# An antibody Fv against small, acid-soluble spore protein I

The target, small, acid-soluble spore protein I from Bacilli: MDLDIRRAILANIKDNNEEQLQATITDSIDGREVLLPGLGVLFELIWKNASDQDKQEMVDTLAKGVQTQG

The starting Fv: VH: EVQLVESGPGLVQPSQSLSITCTVSGFSRTSYTSHWVRQSPGKGLEWLGVIYLLGVPEYNAAFISRLSITKDNSKSQVFFKMNSLQPNDTAVYYCDREKPGTKIMDYWGQGTLVTVSA VL: DVLMTQSPLSLPVSLGDQASISCRSSQTLVSYYGNNYLEWYLQKPGQSPKLLIYKGSNRYYGVPDRFSGSGSGTDFTLKISRVEAEDLGVYYCFQNLQAPDTFGGGTKLEIK

The predicted pose of the binder on its target:
């Protein structure tokens, strides 16, 4: 990696409102593999700022998603 | 009304660099995933690369050593730079945007002709 | 790279005819989540390409229902049920599943 991807992603979104953040996530879903590290950065930021209750809800959602992958 | 306008040099000497600015207006958002495509009689339509809304670029491997795509979200501008142009790089260069949530290139600029002198 | 092969290269028609254009890809265009990343464009003389169909079969907003896309995987077809004068031009298929994104060579729809 020639670039610190965490720094680059966080700089890119620093002035985004919620609608813009949602669009950034949505536009990256079912996308190219090059987008996966950046989605990882977004998830890390969400996790670091989430309450314990929000973290539990995220894990519950992930667990359900894993079960439906078949 | 949505508009994408490419602003480029027109004529370029061999081995020089090409810089094109794509300016986007008429959208409720100031930034989009933006692609670059060129069209020439000999090679048809060629995808050159993209700068994603997430901020990550992706390039056609054939151009990656001489191509840079960047953006300025605050100005609704995308910047295309390609180095070491040769006469076979003569083409109409387009910027376009992806429609949010669809991953399709739904709006294309009018294109800017770049001629590389022999 | 994914090779996109269109046929025919030229398609002469009379107004009111049905037209059918084929596109084949060298690899499947189906994503992990099951979407076909195949688009169809029309380019009229002196204009940039205009999107007609995305994800294989979905008409883009404002595209007349005489245009339909079908197919999946590696074989795709664009049909025009009743050709009108405004439909004349060059049609391109395009894949955006795998970089580099690639276009077909084009099919010119023209009057006999």
């Amino acid at each position: 990696m020639d670039l610190d991807i965490r720094r680059a992603i966080l700089a890119n979104i620093k002035d985004n409102n919620e609608e813009q953040l949602q669009a950034t996530i949505t536009d990256s879903i079912d996308g190219r593999e090059v987008l996966l590290p950046g989605l990882g950065v977004l998830f890390e930021l969400i996790w670091k700022n989430a309450s314990d209750q929000d973290k539990q809800e995220m894990v519950d959602t992930l667990a359900k998603g894993v079960q439906t992958q078949g | 009304e949505v508009q994408l306008v490419e602003s480029g040099p027109g004529l370029v000497q061999p081995s020089q660099s090409l810089s094109i600015t794509c300016t986007v207006s008429g959208f409720s958002r100031t930034s989009y995933t933006s692609h670059w495509v060129r069209q020439s009689p000999g090679k048809g339509l060629e995808w050159l690369g993209v700068i994603y809304l997430l901020g990550v670029p992706e390039y056609n491997a054939a151009f990656i050593s001489r191509l840079s795509i960047t953006k300025d979200n605050s100005k609704s501008q995308v910047f295309f730079k390609m180095n070491s142009l040769q006469p076979n790089d003569t083409a109409v260069y387009y910027c376009d945007r992806e429609k949010p949530g669809t991953k399709i290139m739904d709006y294309w600029g009018q294109g800017t002709l770049v001629t590389v002198s022999a | 790279d994914v090779l996109m092969t269109q046929s025919p290269l030229s398609l002469p028609v009379s107004l009111g005819d049905q037209a059918s254009i084929s596109c084949r890809s060298s690899q499947t265009l189906v994503s992990y989540y099951g979407n076909n990343y195949l688009e169809w464009y029309l380019q009229k003389p002196g204009q940039s390409p205009k999107l007609l169909i995305y994800k294989g079969s979905n008409r883009y907003y404002g595209v007349p229902d005489r245009f339909s896309g079908s197919g999946s995987g590696t074989d795709f077809t664009l049909k025009i049920s009743r050709v009108e004068a405004e439909d004349l031009g060059v049609y391109y298929c395009f894949q955006n599943l795998q970089a580099p994104d690639t276009f077909g060579g084009g099919t010119k729809l023209e009057i006999k």

The site combined a largely nonpolar helical patch (I9, T24, L35, G38 and L42), its polar neighbours N12 and D27, and a charged loop bearing D30 and R32. Binder residues are marked VH or VL and numbered sequentially along each chain, while unprefixed residues belong to the target. All structures and binding effects were computed, not measured.

Each candidate was made from the parent, the best design up to that point, and its mutations were carried forward only if it became the new parent.

## CDR-H2 and the neighbouring loops

The first candidate was VH Y52→F + VL Y37→F. VH Y52 had rested on L35, while VL Y37 had lain against D30 and hydrogen-bonded to it. The predicted effect on binding was favorable, and this became the parent. VH F52 now met R32 as well as L35, and VL F37 stayed against D30 without the hydrogen bonds. The hydroxyls seemed dispensable, although neither mutation could be credited alone.

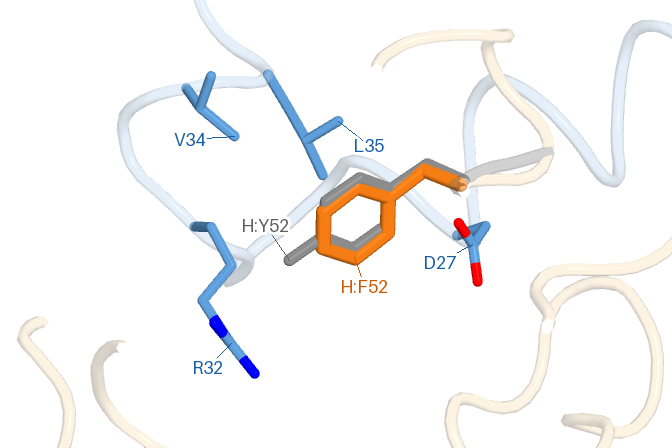
VH Y52→F beside D27, R32, V34 and L35, with the old side chain gray, the new one orange and target residues blue. Dashes in these pictures mark polar contacts in a single prediction; the description keeps to bonds found in a majority of the models.

VH L53→N replaced a leucine that touched A23, T24 and D27 and bonded to N12 through its backbone. Modelled engagement of the target intensified, making this the new parent. The asparagine gave up A23 but added a hydrogen bond to D27, suggesting that an amide suited the carboxylate better than a hydrocarbon did. Elsewhere, VH R29 settled against D15 and hydrogen-bonded to N16 and Q20.

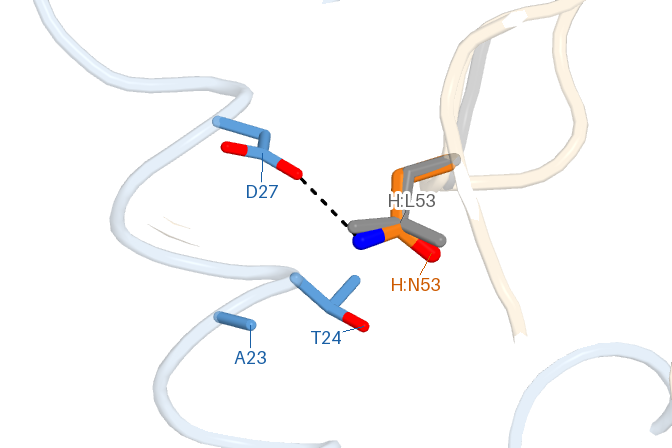
VH L53→N beside A23, T24 and D27.

VH F52→N + VH P100→G removed the ring lying on R32 and L35, along with a proline that grazed A23 and D27. As a result, much predicted affinity was lost. No reliable bound structure emerged, so lost aromatic packing and a more flexible CDR-H3 remained only possible causes.

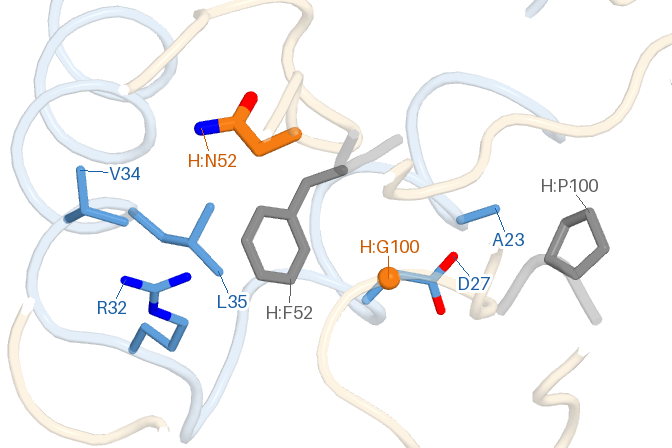
VH F52→N + VH P100→G with A23, D27, R32, V34 and L35.

VH S31→L enlarged a CDR-H1 residue that only brushed N16. Carrying it, the binder was predicted to interact more weakly than the parent. The leucine found no lasting partner, and although VH T30 gained a hold on Q20, VH R29 let go of D15, N16 and Q20. The added bulk may have shifted the loop.

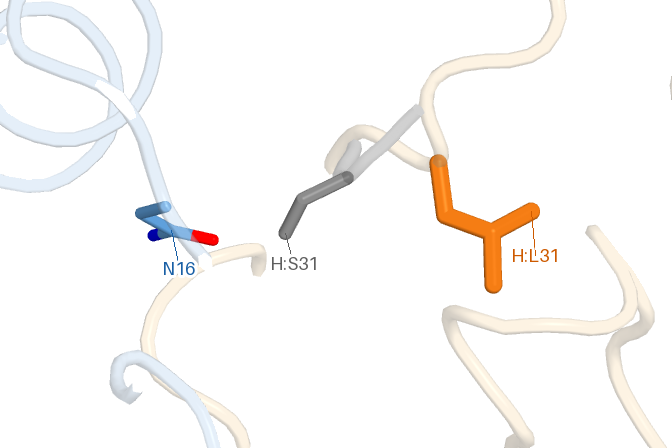
VH S31→L near N16.

VH T33→V + VH L54→G changed a threonine at the fringe of D27 and the leucine seated among I9, T24, L35, G38 and L42. In the computed complex, the pair was strongly affinity-reducing. The valine remained peripheral, while the glycine kept only the backbone bond to N12. Vacating the nonpolar patch was the likelier cause, though it was not tested separately.

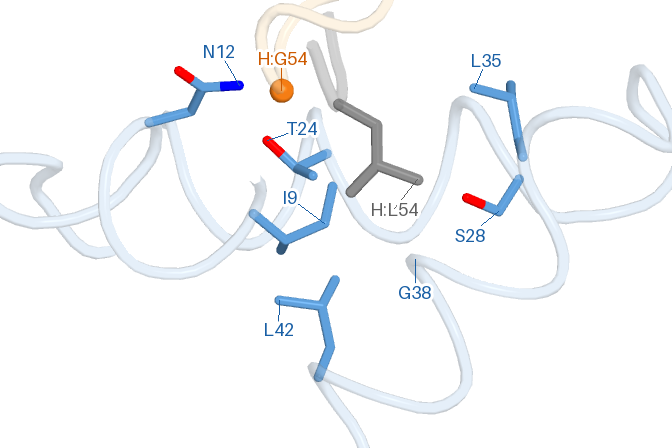
VH L54→G among I9, N12, T24, L35, G38 and L42.

VH N53→L + VH P100→L exchanged the asparagine bonded to D27 and the proline skirting A23 and D27. The predicted grip on the target loosened. Both leucines reached A23, but the amide's bond to D27 and the VH R29 contacts disappeared. Undoing the earlier gain at VH 53 probably contributed.

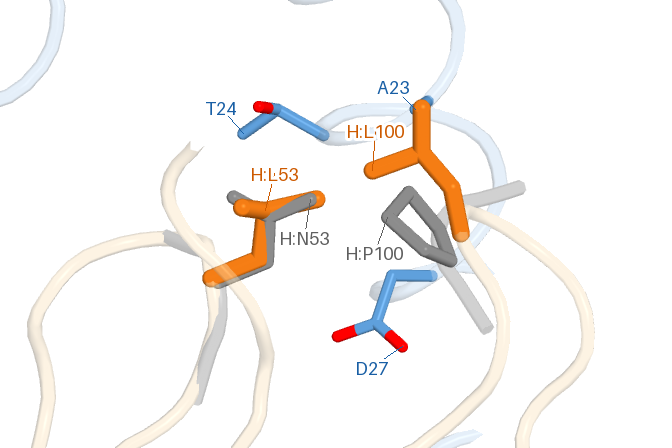
VH N53→L + VH P100→L beside A23, T24 and D27.

## The charged loop and the nonpolar patch

VL A99→F put a ring where alanine had scarcely reached R32. Its effect on binding was computed, and the call was unfavorable. The phenylalanine pressed against R32 and V34, but VH E58 lost its salt bridge to R32 and VH V56 left V34. The new packing apparently displaced more valuable interactions.

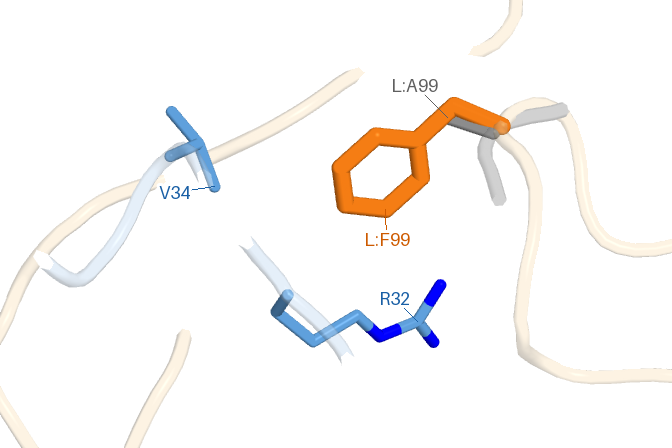
VL A99→F beside R32 and V34.

VH L54→R + VH K103→E altered the leucine in the nonpolar patch and a lysine that lay along D27, hydrogen-bonding to the backbone of I29 and D30. Predicted engagement waned sharply, and the complex could not be modelled with confidence. Either mutation could have been responsible: burying arginine among hydrocarbons is costly, and glutamate cannot donate lysine's hydrogen bonds and would face acidic neighbours.

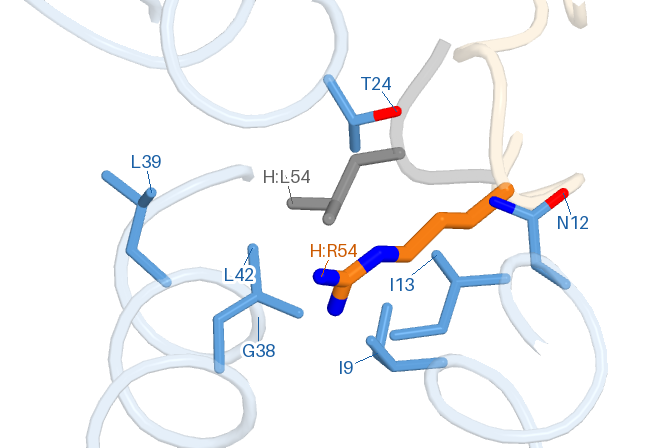
VH L54→R laid onto the parent's pose, among I9, N12, I13, T24, G38, L39 and L42.

VH K103→V + VL N96→V replaced the same lysine and an asparagine marginally touching R32. A large share of the expected affinity was lost. VH V103 made no stable contact, while VL V96 stayed marginal. This pointed to the lysine, whose long side chain could bring an amine to the target backbone, without isolating it.

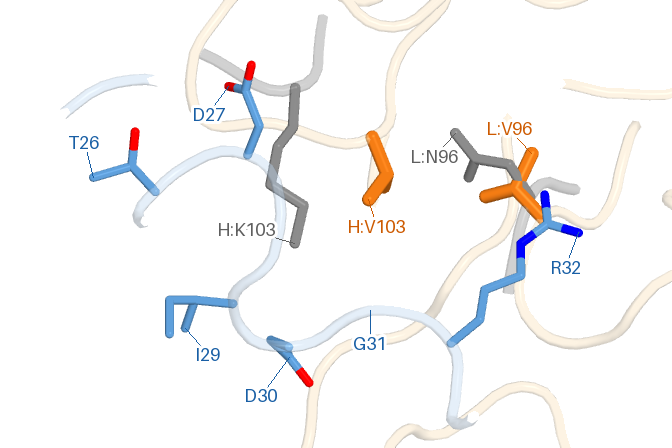
VH K103→V + VL N96→V with D27, I29, D30 and R32.

VL F37→R + VL D101→E exchanged the ring against D30 and an aspartate salt-bridged to R32. With these mutations, the modelled interaction roughly matched that of the parent, which was retained. The arginine found no steady partner, but the glutamate kept the bridge and also leaned on R32, while VL Y32 and VL Y33 gained backbone bonds to D30. Gains and losses may have cancelled.

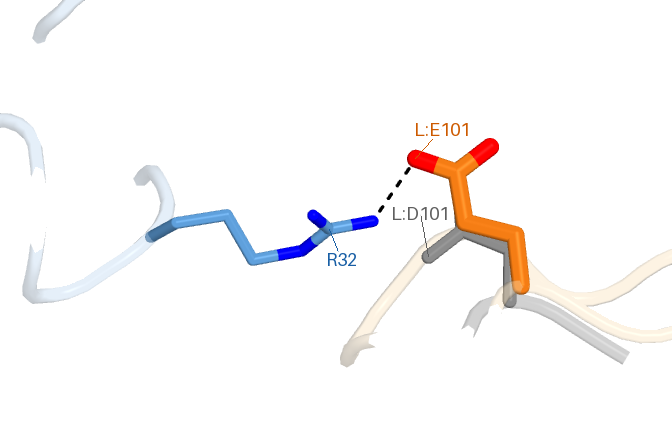
VL D101→E beside R32.

VH E58→K + VL Y32→I changed a glutamate that touched V34 and formed a salt bridge with R32, plus a tyrosine in glancing contact with Q69. The pair was predicted to be severely affinity-reducing. No trustworthy binding arrangement was found, but repulsion between the new lysine and R32 was a plausible cause.

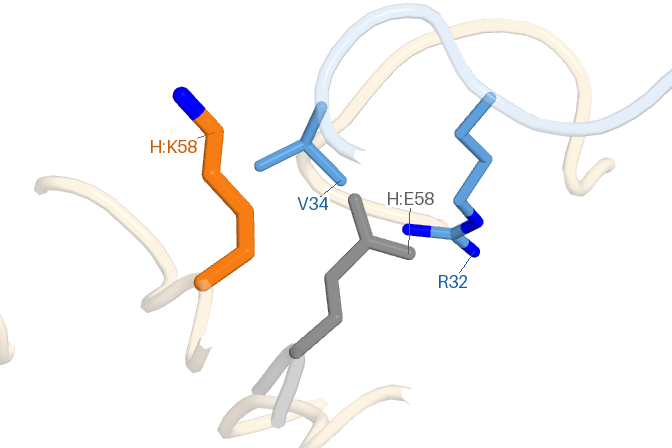
VH E58→K beside R32 and V34.

## Side chains and backbone in CDR-H2 and CDR-H3

VH F52→V changed only the ring resting on R32 and L35. The computed grip loosened greatly, and the binder's placement became uncertain. A short, branched side chain probably could not replace the broad aromatic surface.

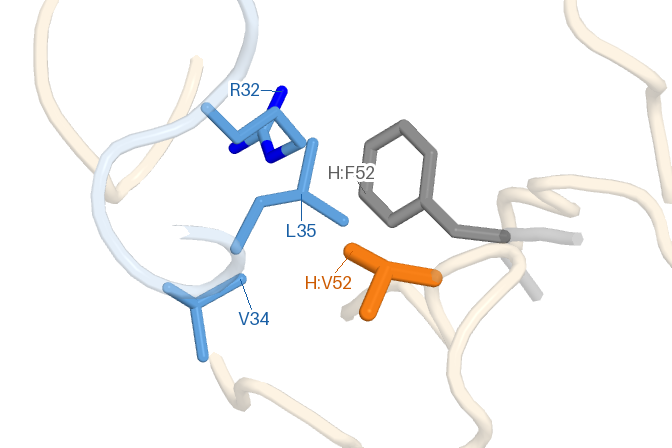
VH F52→V with R32, V34 and L35.

VH F52→P replaced that same ring with proline. The prediction for binding was strongly unfavorable. Proline still touched L35 but not R32, and VH V56 slipped off V34. As with valine, the missing aromatic surface was a likely cause, perhaps compounded by backbone strain.

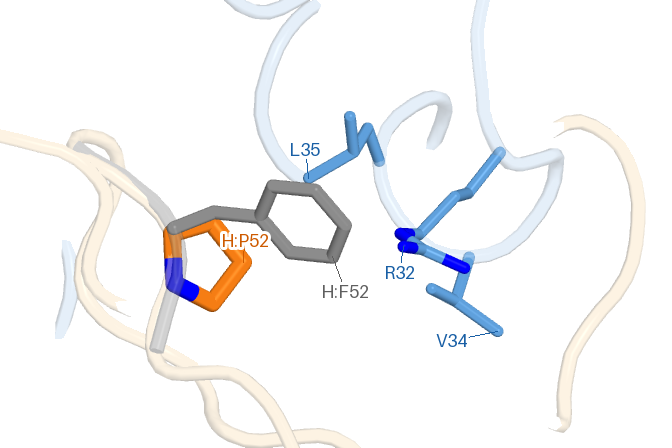
VH F52→P with R32, V34 and L35.

VH P57→L altered a proline that only skimmed V34. Engagement waned in the model. The leucine was equally peripheral, and the VH R29 contacts were lost. Local contacts did not explain the result, though proline may have steadied the loop.

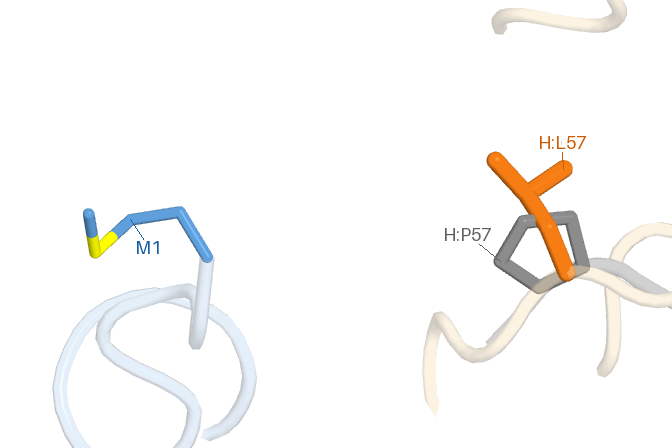
VH P57→L, shown with target M1.

VH G55→V added a side chain where glycine had lightly touched N12. The predicted loss of affinity was large. Valine nestled against N12, yet VH R29 again lost its partners. This stretch of CDR-H2 may have needed glycine's small size or backbone freedom.

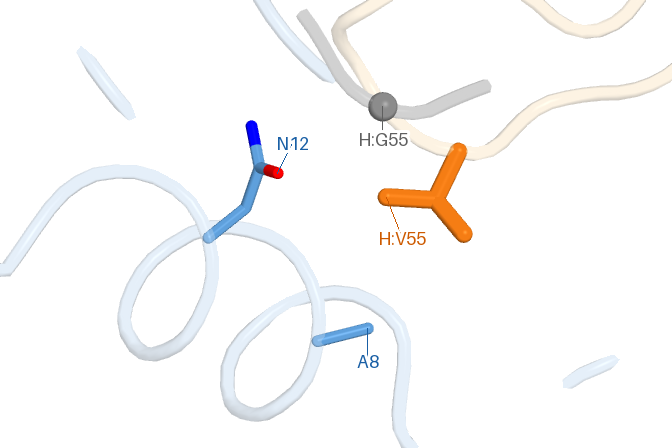
VH G55→V beside A8 and N12.

VH P100→A changed only the proline bordering A23 and D27. Carrying alanine, the binder formed a weaker predicted interaction than the parent. The faint local contacts persisted, while those of VH R29 vanished. Proline's rigidity may have mattered, consistent with the paired glycine and leucine substitutions here.

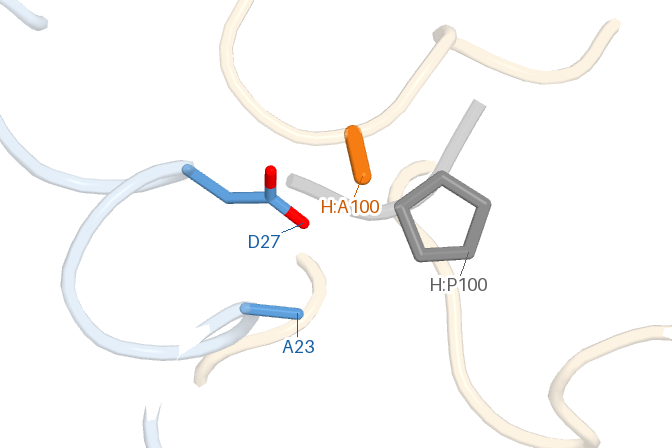
VH P100→A near A23 and D27.

## The assembled interface

The best design carried VH Y52→F + VH L53→N + VL Y37→F. It was predicted to bind far better than the starting Fv, through a confidently modelled interface.

Its sequence: VH: EVQLVESGPGLVQPSQSLSITCTVSGFSRTSYTSHWVRQSPGKGLEWLGVIFNLGVPEYNAAFISRLSITKDNSKSQVFFKMNSLQPNDTAVYYCDREKPGTKIMDYWGQGTLVTVSA VL: DVLMTQSPLSLPVSLGDQASISCRSSQTLVSYYGNNFLEWYLQKPGQSPKLLIYKGSNRYYGVPDRFSGSGSGTDFTLKISRVEAEDLGVYYCFQNLQAPDTFGGGTKLEIK

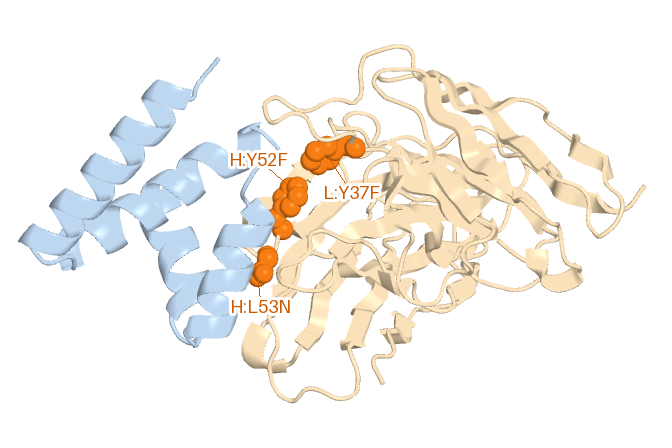
The whole final complex, with the target pale blue, the binder pale orange and side chains that differ from the start as orange spheres.

On the helices, the predictions favored an aromatic ring at VH 52 against L35 and neighbouring R32, an amide at VH 53 for D27, and leucine at VH 54 in the nonpolar patch. At the charged loop, they favored lysine at VH 103 for the backbone and acids at VH 58 and VL 101 for R32, with either aspartate or glutamate apparently serving at VL 101. Support for these charged positions and for VH 54 came from contacts and paired mutations only.

The predictions also favored keeping VH G55, VH P57 and VH P100, which scarcely touched the target but may have shaped the loops. VH R29's contacts with D15, N16 and Q20 often disappeared in weaker candidates, though that arginine was never itself mutated. The changes to avoid, by these predictions, were shrinking the hydrophobic anchors, reversing interface charges, and adding bulk at VH 31, VH 55 or VL 99, where larger side chains came at the expense of existing contacts.